# A nanobody against a DUF2969 family protein

The target is a DUF2969 family protein from Lactobacillaceae, possibly just one domain of it. Its site combines an N-terminal strand with a helix that presents both hydrophobic and polar side chains.

Target sequence: MSKKNQNFTVTLSDEENQTQVKVNDNLVGIIQKNGDIFVGFVGEQRVISSAASVEEALNAILANYNLYH

Starting nanobody sequence: DVQLVESGGGSVQAGGSLRLSCAASGKTSSIYQMGWFRQAPGKEREGVAAGSTISGSTYYADSVKGRFTVSLDNAENTVYLQMNSLKPEDTALYYCAAFVLVGSSGRYRIYTYYWGQGTQVTVSS

Structure prediction before any mutation:
């Protein structure tokens, strides 16, 4: 039987030129819209260069974060 | 709920290879990532490799890059871990994990992990 952990709350907060991604109120990444695509960052590292949606960019940021945390 | 069943663990000598499999069942449409974590005796659990069900992108811990390959079969809701060039330091209980969206509202998302029971990998010198 699989075990379930506690929930992770992820918040998207719009800033002037980007969307901040927070996990349990801690900033973990940002998403920037560039024309019709989305670019995702964890710190200064670009973890996805041309996501088709905010959800795809968010997923890439969270995958990078979850691996090391 | 999501159920995860791992298989493929075992014992090999250093330099050997193993392939782990993990099949998900239940509410699998909400799975956003699948991956592998491991825990050796006396050590903290650490992430090994993961894949996105949305983009297909894969991610690896530095200690396994170049040696391990994670892959997803979304049609079968199955994640694999190909482990090559195994070292004694890779000895651990390996857990399959699924990262699942359980709620969303506008600007926020609620996720949780589901975990398998683990499969033992033992690498002897």
């Amino acid at each position: 039987m699989s075990k379930k952990n506690q929930n992770f709350t992820v918040t998207l907060s719009d800033e002037e030129n980007q969307t901040q991604v927070k996990v349990n109120d801690n900033l973990v990444g940002i998403i920037q819209k560039n024309g019709d695509i989305f670019v995702g960052f964890v710190g200064e590292q670009r973890v996805i260069s041309s996501a088709a949606s905010v959800e795809e960019a968010l997923n890439a940021i969270l995958a990078n974060y979850n691996l090391y945390h | 709920d999501v159920q995860l069943v791992e298989s493929g663990g075992g014992s090999v000598q250093a330099g050997g290879s193993l392939r782990l499999s993990c099949a998900a069942s239940g509410k699998t449409s909400s799975i956003y990532q699948m991956g592998w974590f491991r825990q050796a005796p006396g050590k903290e659990r650490e992430g090994v490799a993961a894949g996105s069900t949305i983009s297909g992108s894969t991610y690896y811990a530095d200690s396994v890059k170049g040696r391990f390959t994670v892959s997803l079969d979304n049609a079968e809701n199955t994640v694999y871990l190909q482990m090559n060039s195994l070292k004694p330091e890779d000895t651990a209980l390996y857990y399959c994990a699924a990262f699942v969206l359980v709620g969303s509202s506008g600007r926020y998302r609620i996720y949780t992990y589901y975990w398998g029971q683990g499969t033992q990998v033992t690498v002897s010198s």

Numbering is sequential along each chain and follows no antibody scheme. All structures and effects here come from computational prediction, with nothing measured.

At the start, the binder's CDR3 pairs with the target's N-terminal stretch: R107, R109 and Y111 make backbone hydrogen bonds to target L12, V10 and F8, respectively. CDR1 and CDR2 meet the helix around target N59. Every edit is to the binder, and each mutant is compared with the working design, the best one so far.

## The CDR3 strand and CDR1

Y113F, near the end of CDR3, is predicted to strengthen binding. The tyrosine lies against target F8 and N66, hydrogen-bonding to N66 and, through its backbone, to N5. Phenylalanine keeps only the F8 contact, and the binder resettles. CDR3 slides two residues along the target strand, so that binder R107, R109 and Y111 now pair with target D14, L12 and V10. Losing the hydroxyl may free the ring to favor this register. The edit is carried forward.

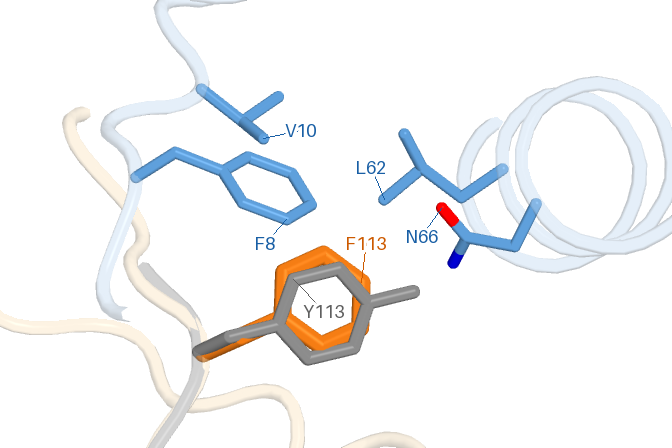
Y113F near target F8, V10, L62 and N66, with the old binder overlaid on the new pose, the old side chain gray, the new one orange and target residues blue. Each close-up shows one of several predicted models, with close polar atoms joined by dashes; only those that persist from model to model count as bonds in the text.

Y32S in CDR1 with Y108F in CDR3 is predicted to weaken binding sharply. Binder Y32 rests against target E55 and makes a backbone hydrogen bond to N59, whereas serine holds no lasting contact. At 108, phenylalanine keeps target S13 but lets go of T11. The binder moves, and its Q33 also loses the backbone of target N59. Either edit could contribute.

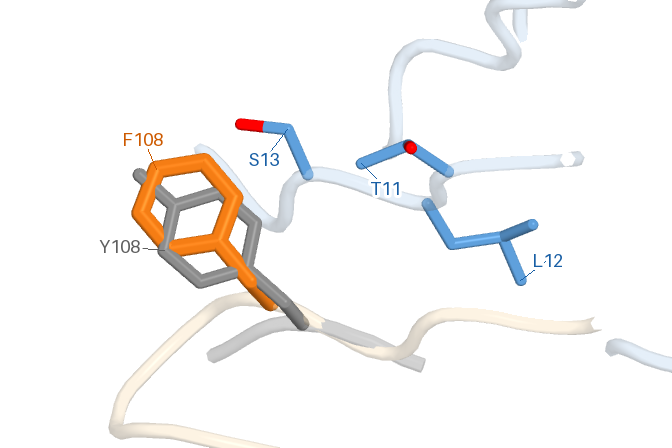
Y108F beside target T11, L12 and S13.

With Y32Q alone, predicted affinity falls. Glutamine only grazes target E55, and the hydrogen bonds from the backbone at 32 and from binder Q33 to target N59 disappear. In this pose, the ring probably helps seat CDR1 against the helix.

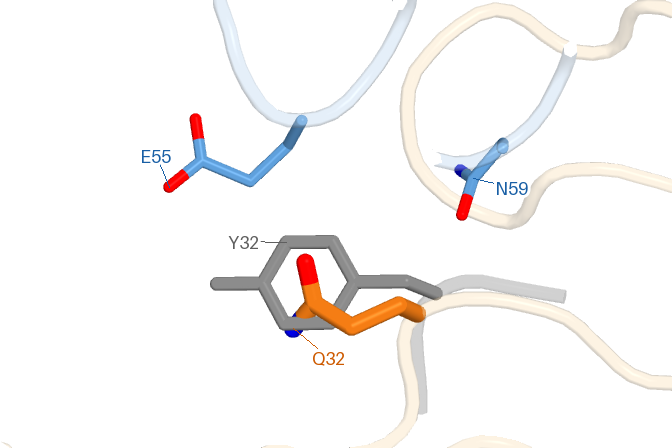
Y32Q near target E55 and N59.

## The middle of CDR3 and the helix face

R109I is predicted to be neutral and is not adopted. The CDR3 arginine pairs with the backbone of target L12, leans on that residue and forms a salt bridge to E55. Isoleucine gives up the bridge and pairs with V10 instead, but still touches L12. In the altered pose, binder Y32 hydrogen-bonds to target E55, and new contacts like this may offset the loss.

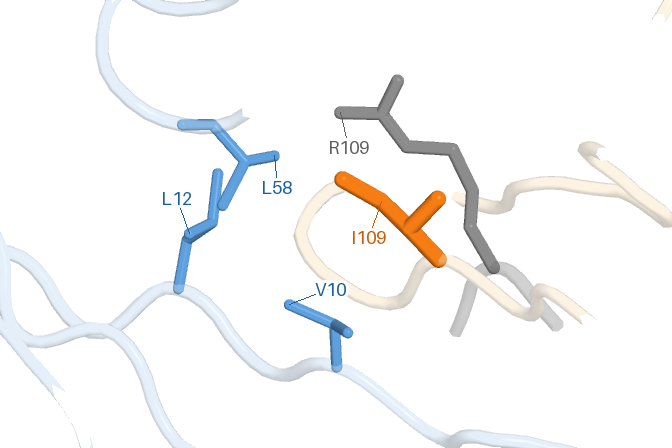
R109I with target V10, L12 and L58, the old binder overlaid on the new pose.

The Y111N mutant is predicted to destabilize the complex. This CDR3 tyrosine pairs with target V10, covers L12 and L58, and hydrogen-bonds to E55, tying strand and helix together. Asparagine retreats to target F8 as the binder rearranges. It is probably too short and polar to span the two leucines.

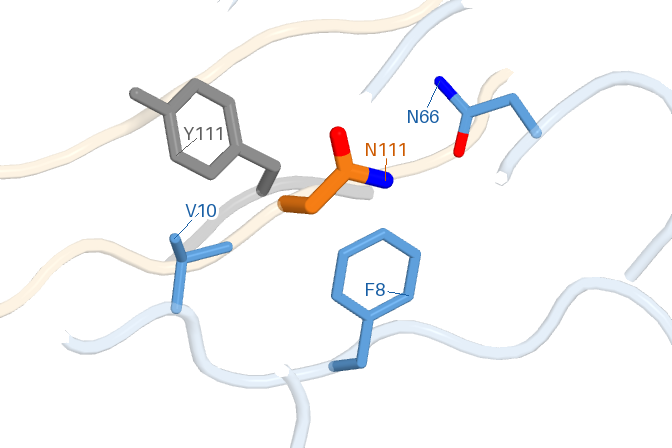
Y111N with target F8, V10 and N66, the old binder superposed.

Combining Y32L with F99D in CDR3 is predicted to be deleterious. Binder F99 sits against target V10, L58 and L62; aspartate abandons them for a hydrogen bond to N66. Leucine at 32 loses target E55 and only brushes N59. A charge seems a poor match for that hydrophobic patch, though its effect cannot be separated from the loss of Y32.

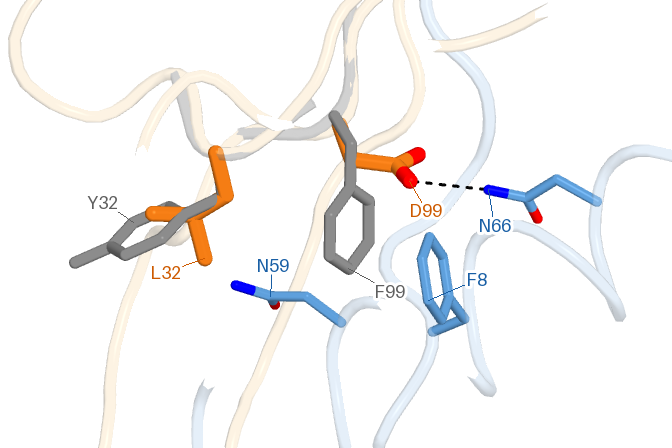
F99D and Y32L near target F8, N59 and N66, the old binder superposed.

Predicted affinity drops with R107H, farther along the paired strand from F113. Histidine preserves the backbone pairing with target D14 and touches that residue, but loses the arginine's salt bridge to E15. This acidic end of the strand likely suits a long, reliably positive side chain.

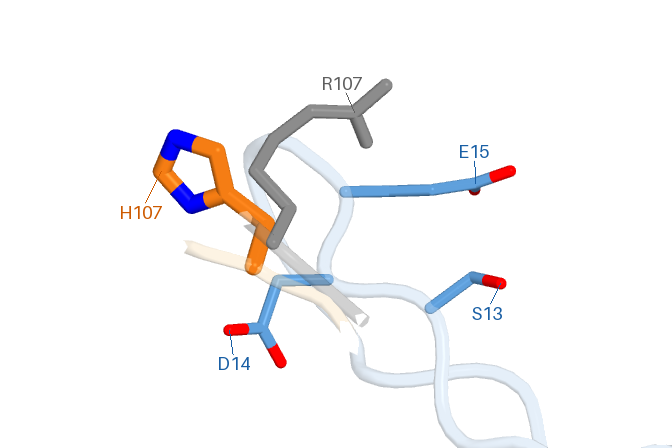
R107H beside target S13, D14 and E15.

## CDR2 at the start of the helix

Together, S52L and I54N are predicted to weaken binding. Binder S52 hydrogen-bonds to target E56 and N59, which leucine can touch but cannot bond to with its side chain. Asparagine at 54 loses the isoleucine's contact with target E55. CDR1 also loses hydrogen bonds to N59, suggesting that the two loops depend on each other.

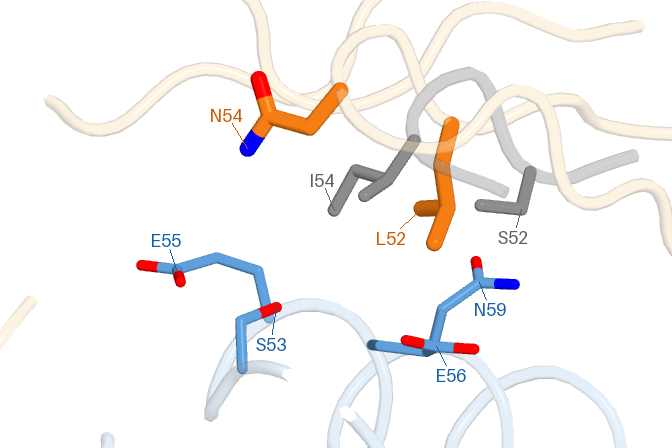
S52L and I54N with target S53, E55, E56 and N59.

I54L paired with Y59E is predicted to destabilize the complex. Residue 54 moves from target E55 to E56. Binder Y59 covers target A60 and A63, while glutamate reaches only A63, and the binder repositions. Small alanines plausibly favor a broad ring over an acid, but neither edit is tested alone.

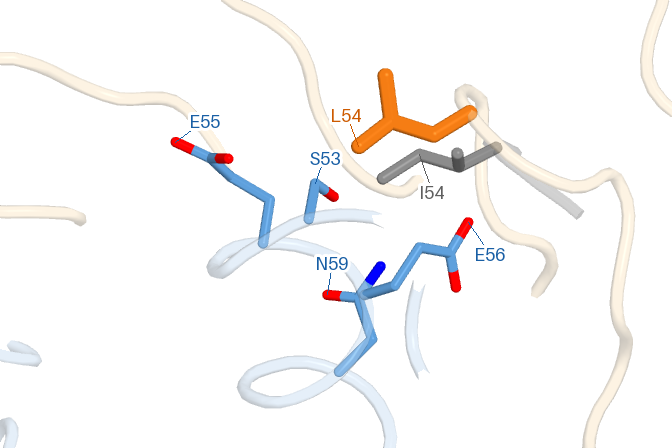
I54L near target S53, E55, E56 and N59.

S52K is predicted to be deleterious. Lysine gains a salt bridge to target E55 but surrenders the serine's hydrogen bonds to E56 and N59. The binder is displaced, and CDR1 again loses bonds to N59. The new charge pair apparently does not repay the disrupted network.

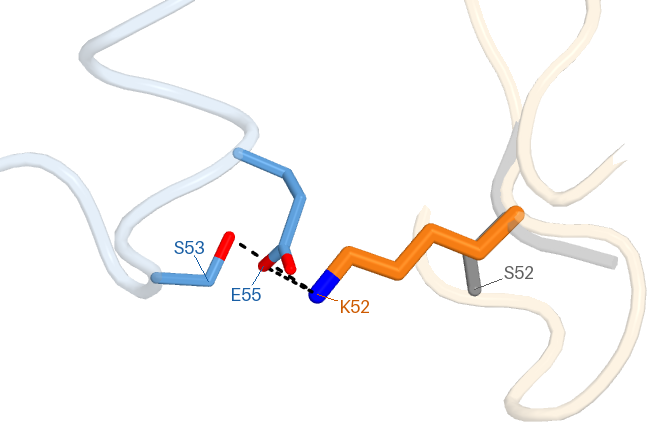
S52K with target S53 and E55, the old binder overlaid on the new pose.

## Where the loops meet strand and helix

F99L with Y108K, both in CDR3, is predicted to stabilize the complex. Leucine keeps the phenylalanine's contacts with target L58 and L62 while releasing V10. Lysine only skims T11, L12 and S13, where tyrosine lay against T11 and S13. Binder Q33 gains a hydrogen bond to target N59. A smaller side chain at 99 may let the helix settle closer, but the contacts do not clearly explain the gain or assign it to one edit. Both join Y113F in the working design.

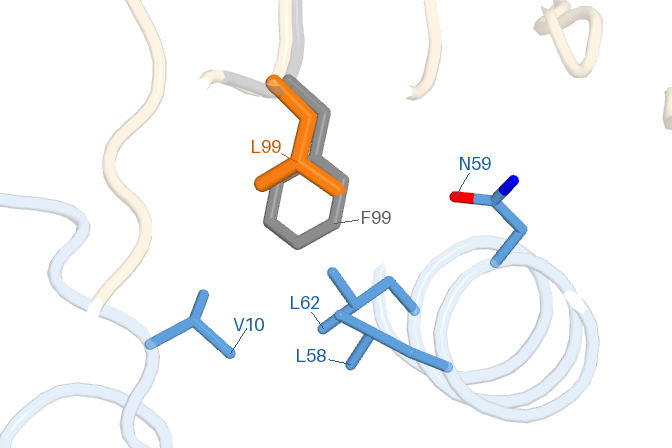
F99L among target V10, L58, N59 and L62.

R109Q lowers predicted affinity. In this background the arginine forms salt bridges to both target D14 and E55 and rests on L12. Glutamine loses these contacts, its backbone slips to V10, and CDR2 loses its hydrogen bonds to target E56. Isoleucine slipped too without a predicted penalty, albeit in an earlier background, so glutamine's fault may be that it supplies neither charge nor nonpolar contact with L12.

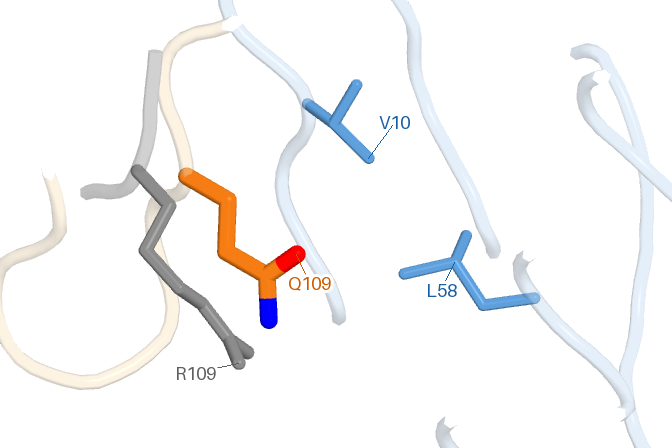
R109Q near target V10 and L58, the old binder superposed.

Y32R with S52Q leaves predicted affinity about the same, and the working design stands. Arginine at 32 finds no stable partner in place of target E55 and N59. Glutamine at 52 trades the serine's bonds to E56 and N59 for one to the backbone of E55, which binder Q33 also reaches in the new pose. This alternative network may compensate, so neither Y32 nor S52 appears indispensable.

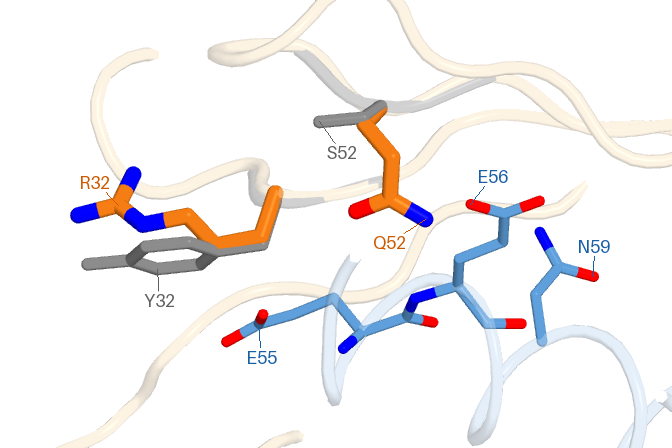
S52Q and Y32R near target E55, E56 and N59, the old binder superposed.

F113T is predicted to weaken binding. In the working design, binder F113 pairs with the backbone of target F8 and nestles against F8 and L62. Threonine keeps only a backbone bond, to N5, and CDR2 loses contacts with target E55 and E56 as the binder moves. Threonine is probably too small to fill the ring's place.

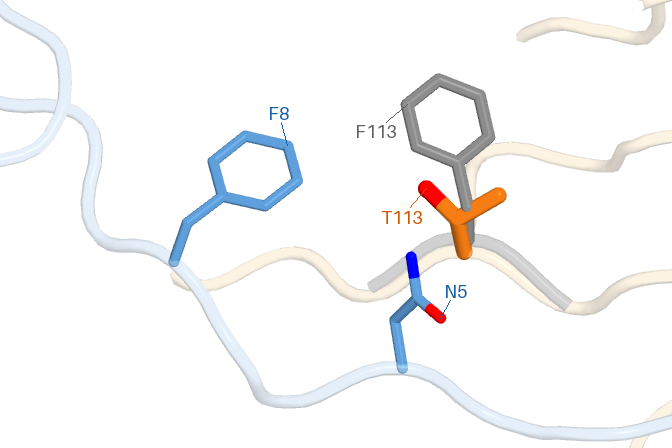
F113T with target N5 and F8, the old binder superposed.

Predicted affinity also declines for Y32W with L99I. Tryptophan retains the tyrosine's contacts and adds packing against target L58 and N59. Isoleucine, however, leaves L58 and L62 for F8 and N66, and binder R107 slips back to target L12. Extra bulk at 32 or earlier branching at 99 could each disturb the fit.

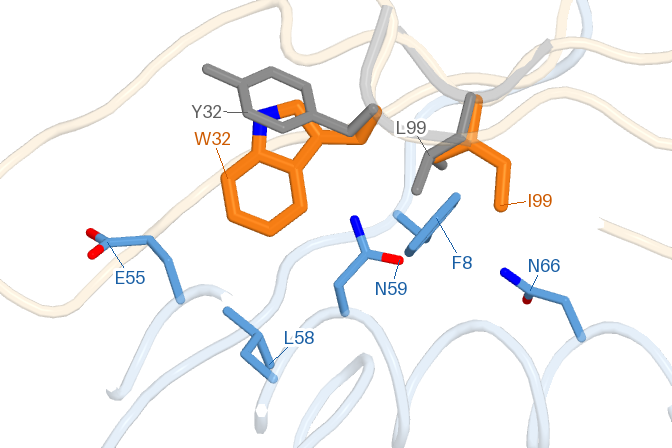
Y32W and L99I with target F8, E55, L58, N59 and N66, the old binder superposed.

The R109L and F113W pair is predicted to be deleterious. Leucine loses the salt bridges to target D14 and E55 and the contact with L12, pairing with V10 instead. Tryptophan keeps F8 but exchanges L62 for N5 and N66, much like the original tyrosine. CDR3 thus returns to its starting register, and either edit might drive it there.

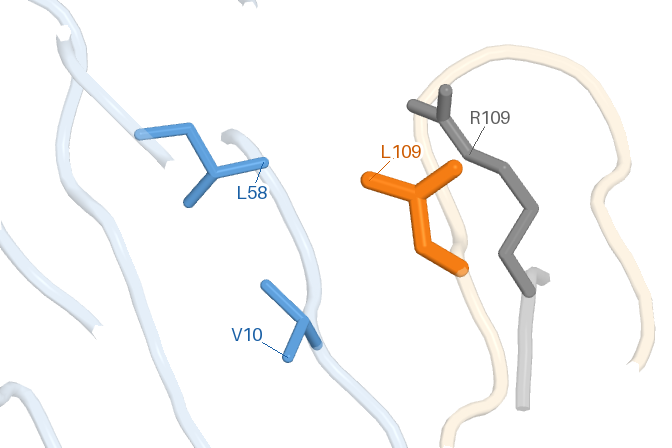
R109L near target V10 and L58, the old binder superposed.

S52H with R109K is predicted to destabilize the complex severely. Histidine keeps a hydrogen bond to target N59 but loses E56. Lysine, despite its charge, reproduces neither of the arginine's salt bridges; it pairs with target V10 and touches L58. Binder Y32 loses its hold on the helix as well. Simultaneous disruption along strand and helix may explain the large effect.

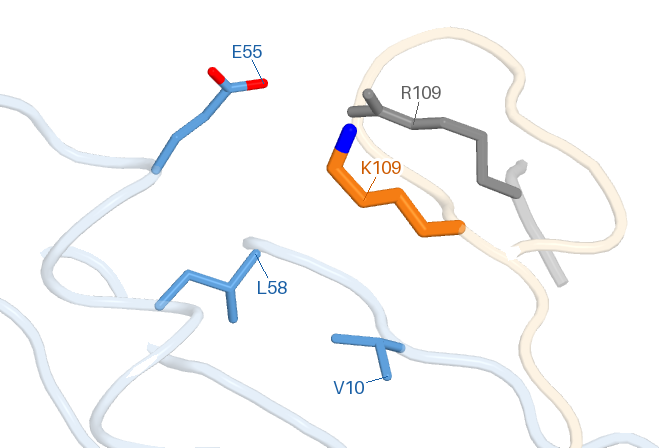
R109K with target V10, E55 and L58, the old binder superposed.

## What this target wants

The best design carries F99L, Y108K and Y113F. It is predicted to bind far more strongly than the start, with moderate confidence in the modelled interface.

Final sequence: DVQLVESGGGSVQAGGSLRLSCAASGKTSSIYQMGWFRQAPGKEREGVAAGSTISGSTYYADSVKGRFTVSLDNAENTVYLQMNSLKPEDTALYYCAALVLVGSSGRKRIYTFYWGQGTQVTVSS

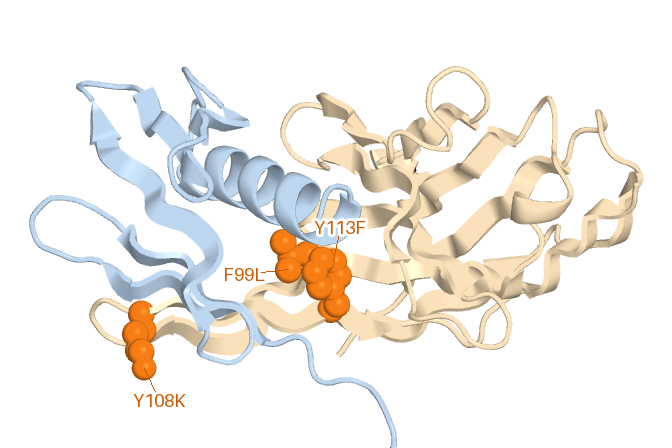
The whole final complex, with the target pale blue, the binder pale orange and side chains that differ from the start as orange spheres.

The predictions favor a CDR3 that pairs with the target strand from F8 to D14 while covering the helix's hydrophobic face. That means phenylalanine at binder 113 against target F8 and L62, and tyrosine at 111 across L12, L58 and E55. Leucine at 99 suits target L58 and L62, though it is supported only alongside lysine at 108. Arginines at 107 and 109 suit the nearby acidic residues, with isoleucine tolerated at 109 in one background.

Around target E55, E56 and N59, the predictions favor binder Y32 and a compact hydrogen-bonding network from Q33, S52 and S55, flanked by I54 and Y59. R32 with Q52 offers a comparable alternative. They disfavor small polar replacements for the rings at 111 and 113, glutamine at 32 or 109, histidine at 107, and a lysine at 52 that gains a salt bridge at the expense of the surrounding hydrogen bonds.